Client: My target is 3-phosphoshikimate 1-carboxyvinyltransferase 1 from Actinomycetes, possibly just one domain of it.

Target sequence: MWSAPFRASKPISGAINIPGSKSVTNRALVLSALASSPSTLRRGLRSRDTDLMIKALSSLGVKIEIEEDLWKITPAPLMGPAGIDVGNAGTVMRFLPPLAALAKGLISFDGDPRSHQRPLGPVIKALESLGVSIEHQGRYSLPLVINGAGYINGGEVEIDASASSQFSPRSY

Starting minibinder, 67 residues: QFEIPESKEGQKKLLRDLLDKYDVFKSEKIKEIFIEILASVLLIEDDEDKFIKASERLEELLKKAKQ

This is the structural model for those sequences.
Amino acid sequence: MWSAPFRASKPISGAINIPGSKSVTNRALVLSALASSPSTLRRGLRSRDTDLMIKALSSLGVKIEIEEDLWKITPAPLMGPAGIDVGNAGTVMRFLPPLAALAKGLISFDGDPRSHQRPLGPVIKALESLGVSIEHQGRYSLPLVINGAGYINGGEVEIDASASSQFSPRSY
Amino acid sequence: QFEIPESKEGQKKLLRDLLDKYDVFKSEKIKEIFIEILASVLLIEDDEDKFIKASERLEELLKKAKQ
Repeated sequence: MWSAPFRASKPISGAINIPGSKSVTNRALVLSALASSPSTLRRGLRSRDTDLMIKALSSLGVKIEIEEDLWKITPAPLMGPAGIDVGNAGTVMRFLPPLAALAKGLISFDGDPRSHQRPLGPVIKALESLGVSIEHQGRYSLPLVINGAGYINGGEVEIDASASSQFSPRSY
Repeated sequence: QFEIPESKEGQKKLLRDLLDKYDVFKSEKIKEIFIEILASVLLIEDDEDKFIKASERLEELLKKAKQ
């Protein structure tokens, strides 16, 4: 059995001077969580935001082992119930709802009071268009709960799937 | 030496490979729209202006997908 393309090379590359390394670190963590095999990341930046991402992914079932600057991420099926604290991290609050949509179970999101004012509406609406159940009481912001079904049924996007203009990634 | 893709197209190619083993999408069309959503948000730094711009592209994508 061959694993998917090597945990695809998710490990942080040798780009030493990477501005916004919190964003690169959190991106690498998310991509590693979606891989089919364990990944090793070096030089992940420790910060409040990246610690919150680590805690969030761990609560969804991902195993993350950290020894100083060496991080081993072992993926697992994404599962709730889970409570995710996003703090005021734009990366955590925006990267993770799509992953929660792939999970099975109730995934709650909340954070610092300031995070309630930060926009999330377009991400919420995009996921709802695909049929994802999200409880936000009309706020389109935090706090919210994603009811992960473990499956994306397509919702309104799938209503006219046959005869209209095609969106086909394989053919085009 | 490997790098995390910095472009949306690079992110989408990587995500297709990663999600290839997931049987959680009703169709390939739905999978590609989900990949577009995730790739778009993964390129956002912690910056509200960049989020708003990415959001406009997502709304356009979804309008086309519903036609």

How does the binder sit?

Consultant: All structures and binding outcomes here are computed, not measured. The binder has three helices. Helix 1 rests on target Leu31 and Leu34, and the following loop pairs its backbone with target Ile152. Helix 2 covers a largely hydrophobic surface that includes target Phe95, Pro98 and Leu130. Binder Asp46 and Glu48 meet target arginines, while Phe51 in helix 3 settles around target Pro119 and Pro122. Each variant is compared with the parent, the best design so far.

Client: What about isoleucine 33 to valine, leucine 42 to arginine and alanine 65 to histidine?

Consultant: Predicted binding is greatly reduced. In helix 2, Leu42 packs against target Arg27, Val30 and Phe95, whereas arginine only grazes that site, plausibly because its charge suits neither the hydrophobic residues nor Arg27. Val33 still meets target Leu130, but His65 loses target Val157 and the binder shifts, so the blame may be shared.

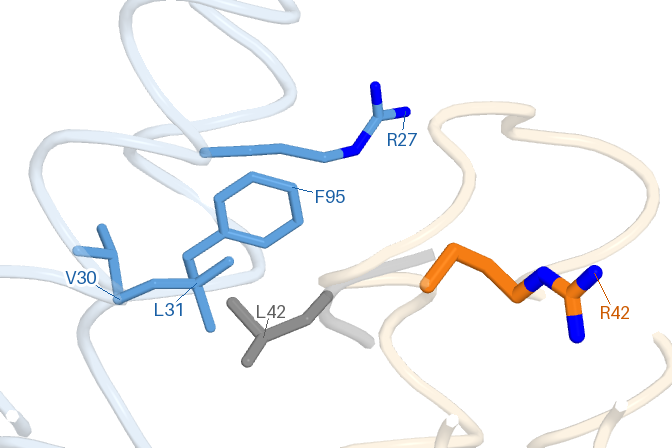
Leucine 42 to arginine, with the old side chain gray, the new one orange, and target Arg27, Val30, Leu31 and Phe95 blue. Each close-up shows one of several predicted models, with close polar atoms joined by dashes; only those that persist from model to model count as bonds in the text.

Client: And isoleucine 37 to phenylalanine with valine 41 to alanine?

Consultant: That gives a large predicted loss. Phe37 trades target Ala126 and Leu130 for Pro98, and Ala41 hardly reaches target Arg94. Enlarging one side chain while shrinking another a turn away probably spoils the fit of helix 2, and the binder moves.

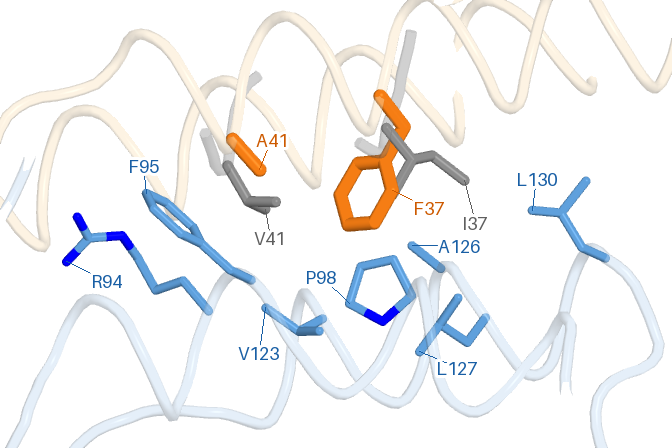
Isoleucine 37 to phenylalanine and valine 41 to alanine, near target Arg94, Pro98, Ala126 and Leu130.

Client: How about aspartate 17 to leucine, lysine 26 to methionine and serine 27 to methionine?

Consultant: Computed binding goes down sharply. Position 17 has no lasting contact either way. In the loop, Lys26 lies against target Tyr151, Asn153 and Glu158, and Ser27 hydrogen-bonds to that glutamate. With the methionines these interactions fade, as does the backbone pairing with target Ile152, suggesting that the polar side chains help position the loop.

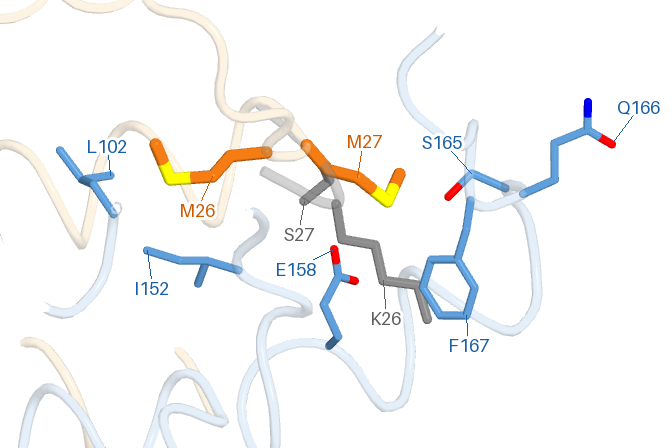
Lysine 26 and serine 27 to methionine, with the parent overlaid on the new pose, near target Leu102, Ile152 and Glu158.

Client: What do leucine 18 to serine, glutamate 28 to tryptophan and isoleucine 33 to methionine do?

Consultant: They are predicted to impair binding. Leu18 in helix 1 covers target Leu31, Leu34 and Ala35, a patch for which serine is probably too small and polar. In helix 2, Trp28 only brushes the target's C-terminus, and Met33 retains target Leu130.

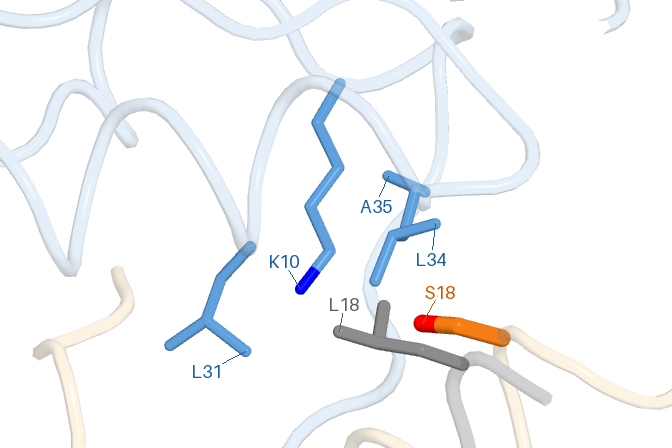
Leucine 18 to serine, beside target Leu31, Leu34 and Ala35.

Client: What about proline 5 to aspartate, tyrosine 22 to histidine and lysine 64 to arginine?

Consultant: Predicted binding is essentially unchanged, so the parent stays. His22 preserves the loop's hydrogen bond to the backbone of target Leu34, Asp5 gives up only a faint touch on target Arg27, and position 64 makes no steady contact.

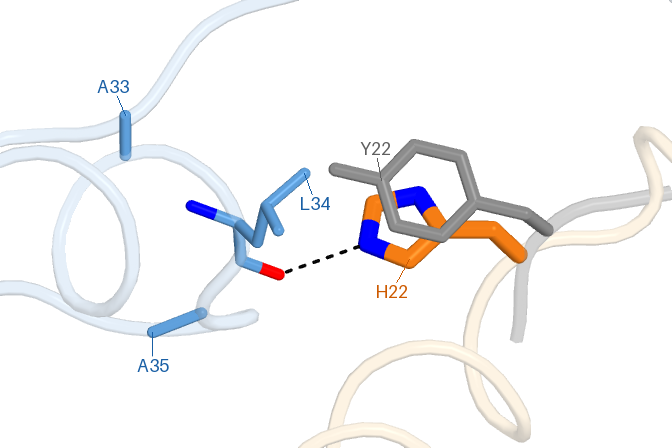
Tyrosine 22 to histidine, beside target Ala33, Leu34 and Ala35.

Client: And leucine 14 to glutamine, again with lysine 64 to arginine?

Consultant: Computed binding stays about level, and neither mutation is kept. Gln14 in helix 1 leans on target Leu31 as leucine does, presumably through its methylene groups. Arg64 again forms no lasting contact.

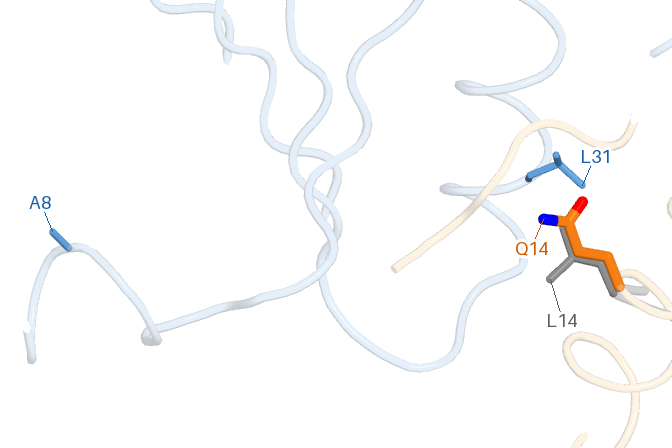
Leucine 14 to glutamine, near target Ala8 and Leu31.

Client: How does phenylalanine 2 to proline with isoleucine 44 to leucine fare?

Consultant: It is a poorer predicted binder. Both positions, at the N-terminus and in helix 2, only skim the target before and after. Binder Asp46 loses its hydrogen bond to the backbone of target Gly90, but the mutated residues' own contacts don't explain the result.

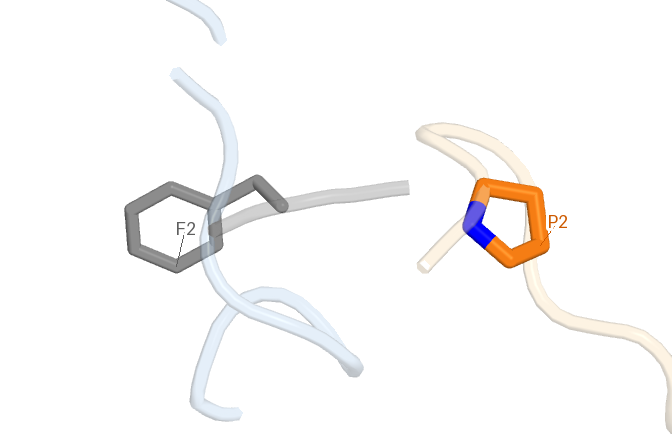
Phenylalanine 2 to proline, with the parent overlaid on the new pose and no target residue near enough to draw.

Client: What about valine 24 to serine and alanine 65 to aspartate?

Consultant: Predicted binding is reduced. Ser24 keeps the loop paired with target Ile152 and replaces packing against target Gly150 with a hydrogen bond to its backbone. Asp65 in helix 3 leaves target Val157, and the binder shifts. The added hydrogen bond may not repay the lost nonpolar contact.

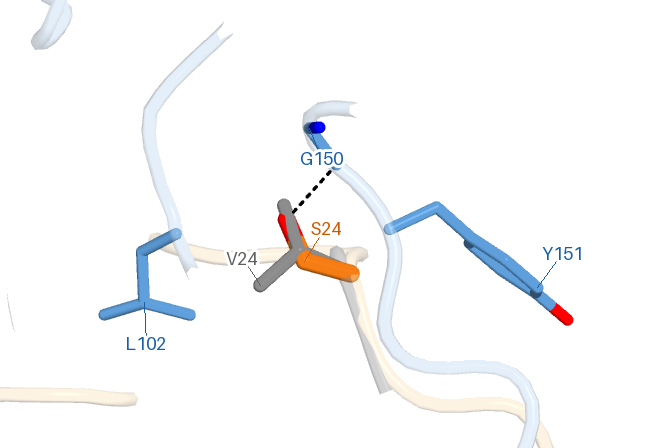
Valine 24 to serine, near target Leu102, Gly150 and Tyr151.

Client: And lysine 21 to tyrosine, leucine 42 to phenylalanine and lysine 66 to asparagine?

Consultant: The predicted loss is large. Tyr21 settles against target Ser36 and Phe42 adds target Leu31, but Asn66 forfeits a hydrogen bond to target Ser129 and a salt bridge to target Glu156. The binder also moves, separating its Asp46 from target Arg118. Extra packing apparently cannot replace those polar links.

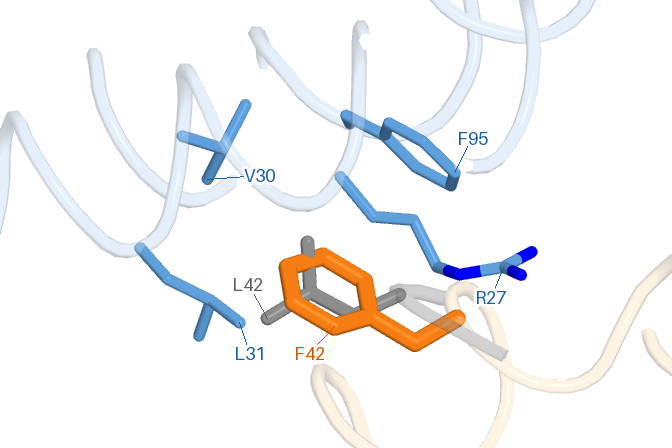
Leucine 42 to phenylalanine, among target Arg27, Val30, Leu31 and Phe95.

Client: What happens with lysine 29 to isoleucine, glutamate 59 to isoleucine and lysine 66 to valine?

Consultant: Computed binding drops steeply. In helix 3, Ile59 and Val66 pack against target Pro122 and Asp160 respectively. However, Lys29's hydrogen bond from helix 2 to the backbone of target Val157 disappears, along with Lys66's polar links. This edge of the target seems to favor amino groups over hydrocarbon.

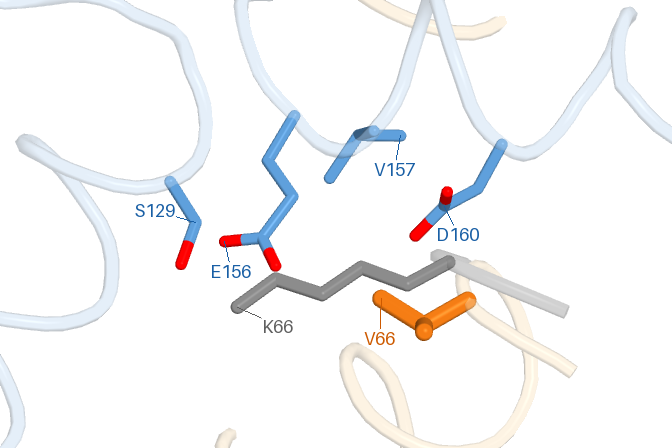
Lysine 66 to valine, near target Ser129, Glu156, Val157 and Asp160.

Client: How about lysine 26 to arginine, leucine 38 to arginine and leucine 42 to tyrosine?

Consultant: This is a far poorer predicted binder. It has no reliable placement, so its contacts are unknown. The parent's Leu38 in helix 2 sits on target Pro98 and Leu99, where burying a charge could be costly, though the other mutations may contribute.

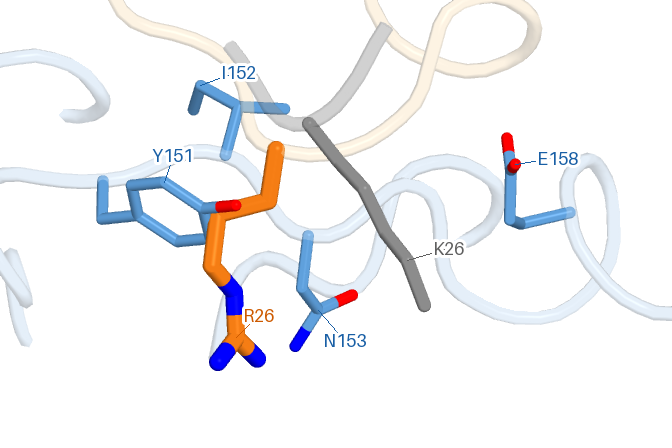
Lysine 26 to arginine, with the variant overlaid on the parent's pose, near target Tyr151, Ile152, Asn153 and Glu158.

Client: And leucine 15 to phenylalanine, valine 41 to isoleucine and lysine 64 to arginine?

Consultant: Computed binding goes down. Phe15 in helix 1 presses more fully on target Leu31 and Leu34, and Ile41 adds target Phe95 and Val123. Yet binder Leu38 loses target Leu99, and binder Leu42 loses target Val30, so the added bulk may lift neighbors away. Arg64, tolerated earlier, is an unlikely cause.

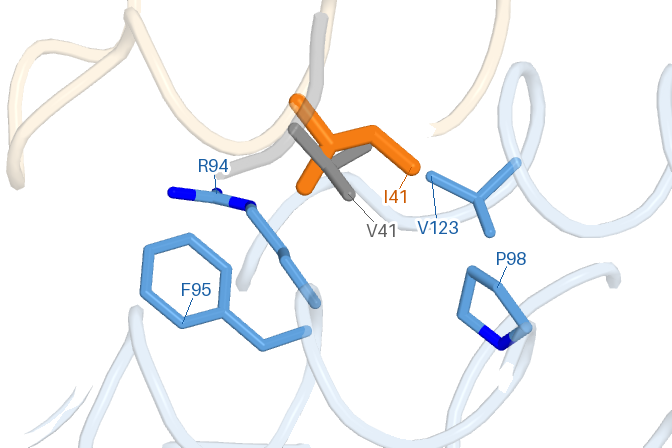
Valine 41 to isoleucine, among target Arg94, Phe95, Pro98 and Val123.

Client: What about glutamate 3 to aspartate, leucine 42 to arginine and aspartate 46 to asparagine?

Consultant: That variant is predicted to impair binding. Arg42 keeps the backbone hydrogen bond to target Arg27 but loses leucine's packing. In the adjoining loop, neutral Asn46 bonds to target Arg27, giving up target Gly90 and the salt bridge to target Arg118. Removing a like charge near target Asp49 apparently doesn't compensate. Position 3 stays unengaged.

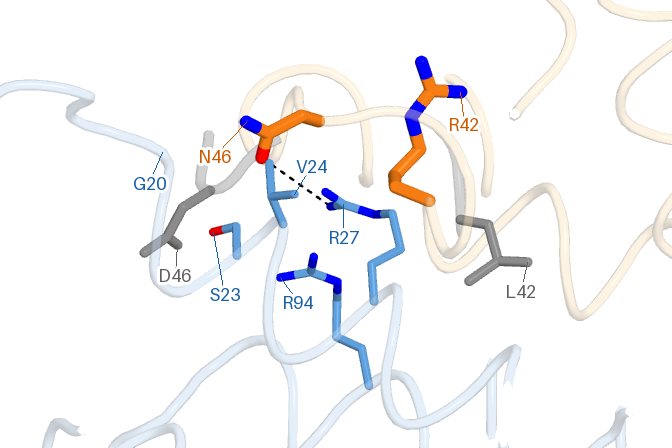
Aspartate 46 to asparagine and leucine 42 to arginine, with the parent overlaid on the new pose, near target Ser23, Arg27 and Arg94.

Client: And glutamate 45 to glycine with glutamate 48 to aspartate?

Consultant: Predicted binding is improved, and this variant becomes the parent. Asp48 in helix 3 keeps the salt bridges to target Arg94 and Arg118 and adds packing against target Pro119. The backbone of binder Asp46 now hydrogen-bonds to both arginines. Position 45 touches only lightly either way, but a flexible glycine and a shorter acid may let the loop settle closer. Their contributions can't be separated.

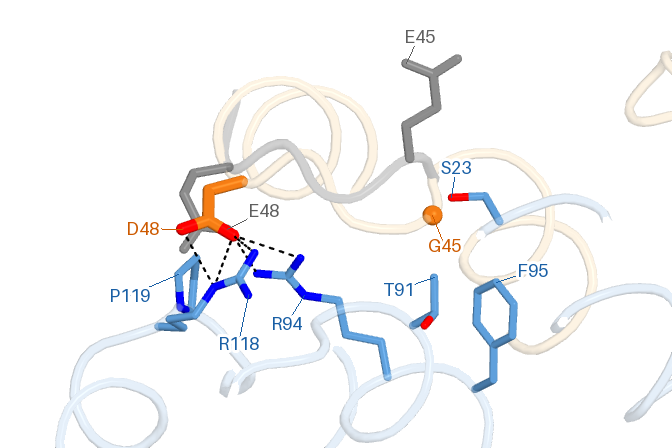
Glutamate 48 to aspartate and glutamate 45 to glycine, near target Arg94, Phe95, Arg118 and Pro119.

Client: What do glutamate 3 to proline and aspartate 23 to glutamate do?

Consultant: They leave predicted binding about the same and aren't carried forward. Neither loop position engages the target steadily, before or after. Binder Ile4 and Leu42 slip off target Leu31 at no evident cost.

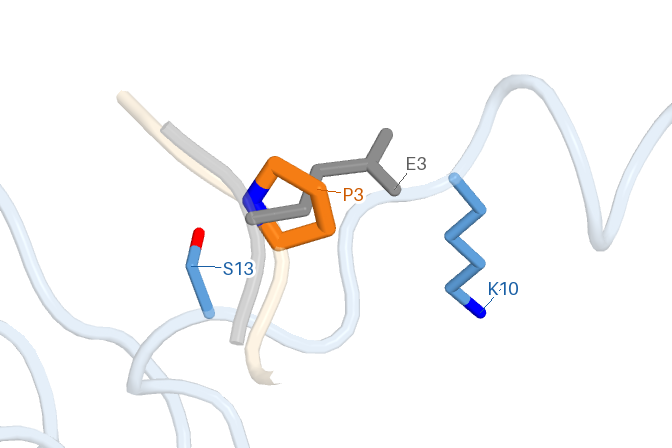
Glutamate 3 to proline, near target Lys10 and Ser13.

Client: How about leucine 18 to methionine, tyrosine 22 to arginine and isoleucine 30 to valine?

Consultant: Together they bring a predicted gain, and all are kept. Met18 still covers target Leu31, Leu34 and Ala35. Tyr22 only grazes target Ala33 and Leu34 in this parent, whereas Arg22 hydrogen-bonds to both backbones and packs against that leucine. Val30 in helix 2 retains target Ile152, Gly154 and Glu158 while releasing Leu130 and Val157. Arginine suits the exposed carbonyls at a helix end, which may explain the gain, but no variant isolates it.

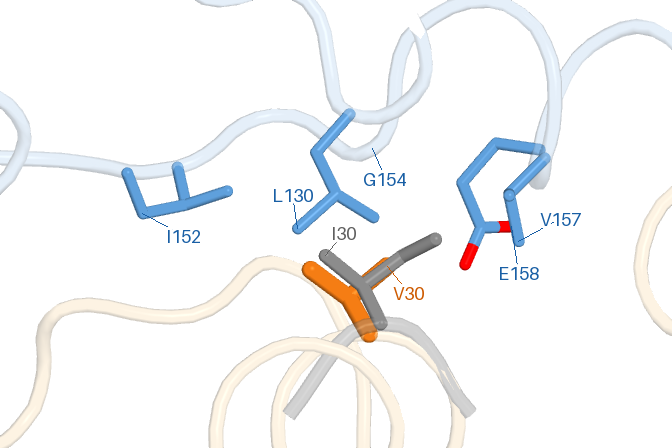
Isoleucine 30 to valine, among target Leu130, Ile152, Gly154, Val157 and Glu158.

Client: Which design is best overall?

Consultant: The best predicted binder carries Met18, Arg22, Val30, Gly45 and Asp48, and its interface is modelled with confidence.

Final sequence: QFEIPESKEGQKKLLRDMLDKRDVFKSEKVKEIFIEILASVLLIGDDDDKFIKASERLEELLKKAKQ

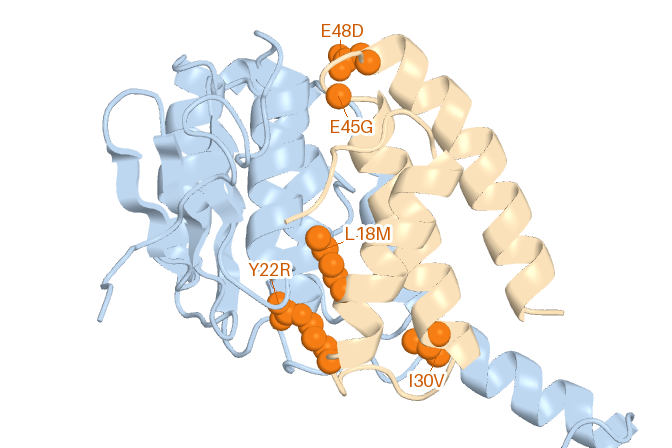
The final complex, with the target pale blue, the binder pale orange and side chains that differ from the start as orange spheres.

Client: So what does this target want from a binder?

Consultant: The predictions favor a closely fitted hydrophobic center with polar anchors around it, although grouped mutations leave individual roles inferred. On the binder, the center means leucine or methionine at 18, aromatic Phe25, Phe34 and Phe51, which no variant tests, and aliphatic Ile37, Leu38, Val41 and Leu42.

Around it, they favor acids at binder positions 46 and 48 facing target Arg94 and Arg118, with Gly45 accompanying Asp48. Position 22 suits a hydrogen-bond donor, and the loop from Val24 to Ser27 should stay paired with target Ile152. Binder Lys26, Ser27, Lys29 and Lys66 suit the acidic edge around target Glu156 and Glu158.

Predicted losses accompany charge or extra bulk on the buried face of helix 2, shrinking Leu18 or Val41, and swapping polar anchors for hydrophobic side chains. Avoid gaining packing at one position if it unseats the rest of the interface.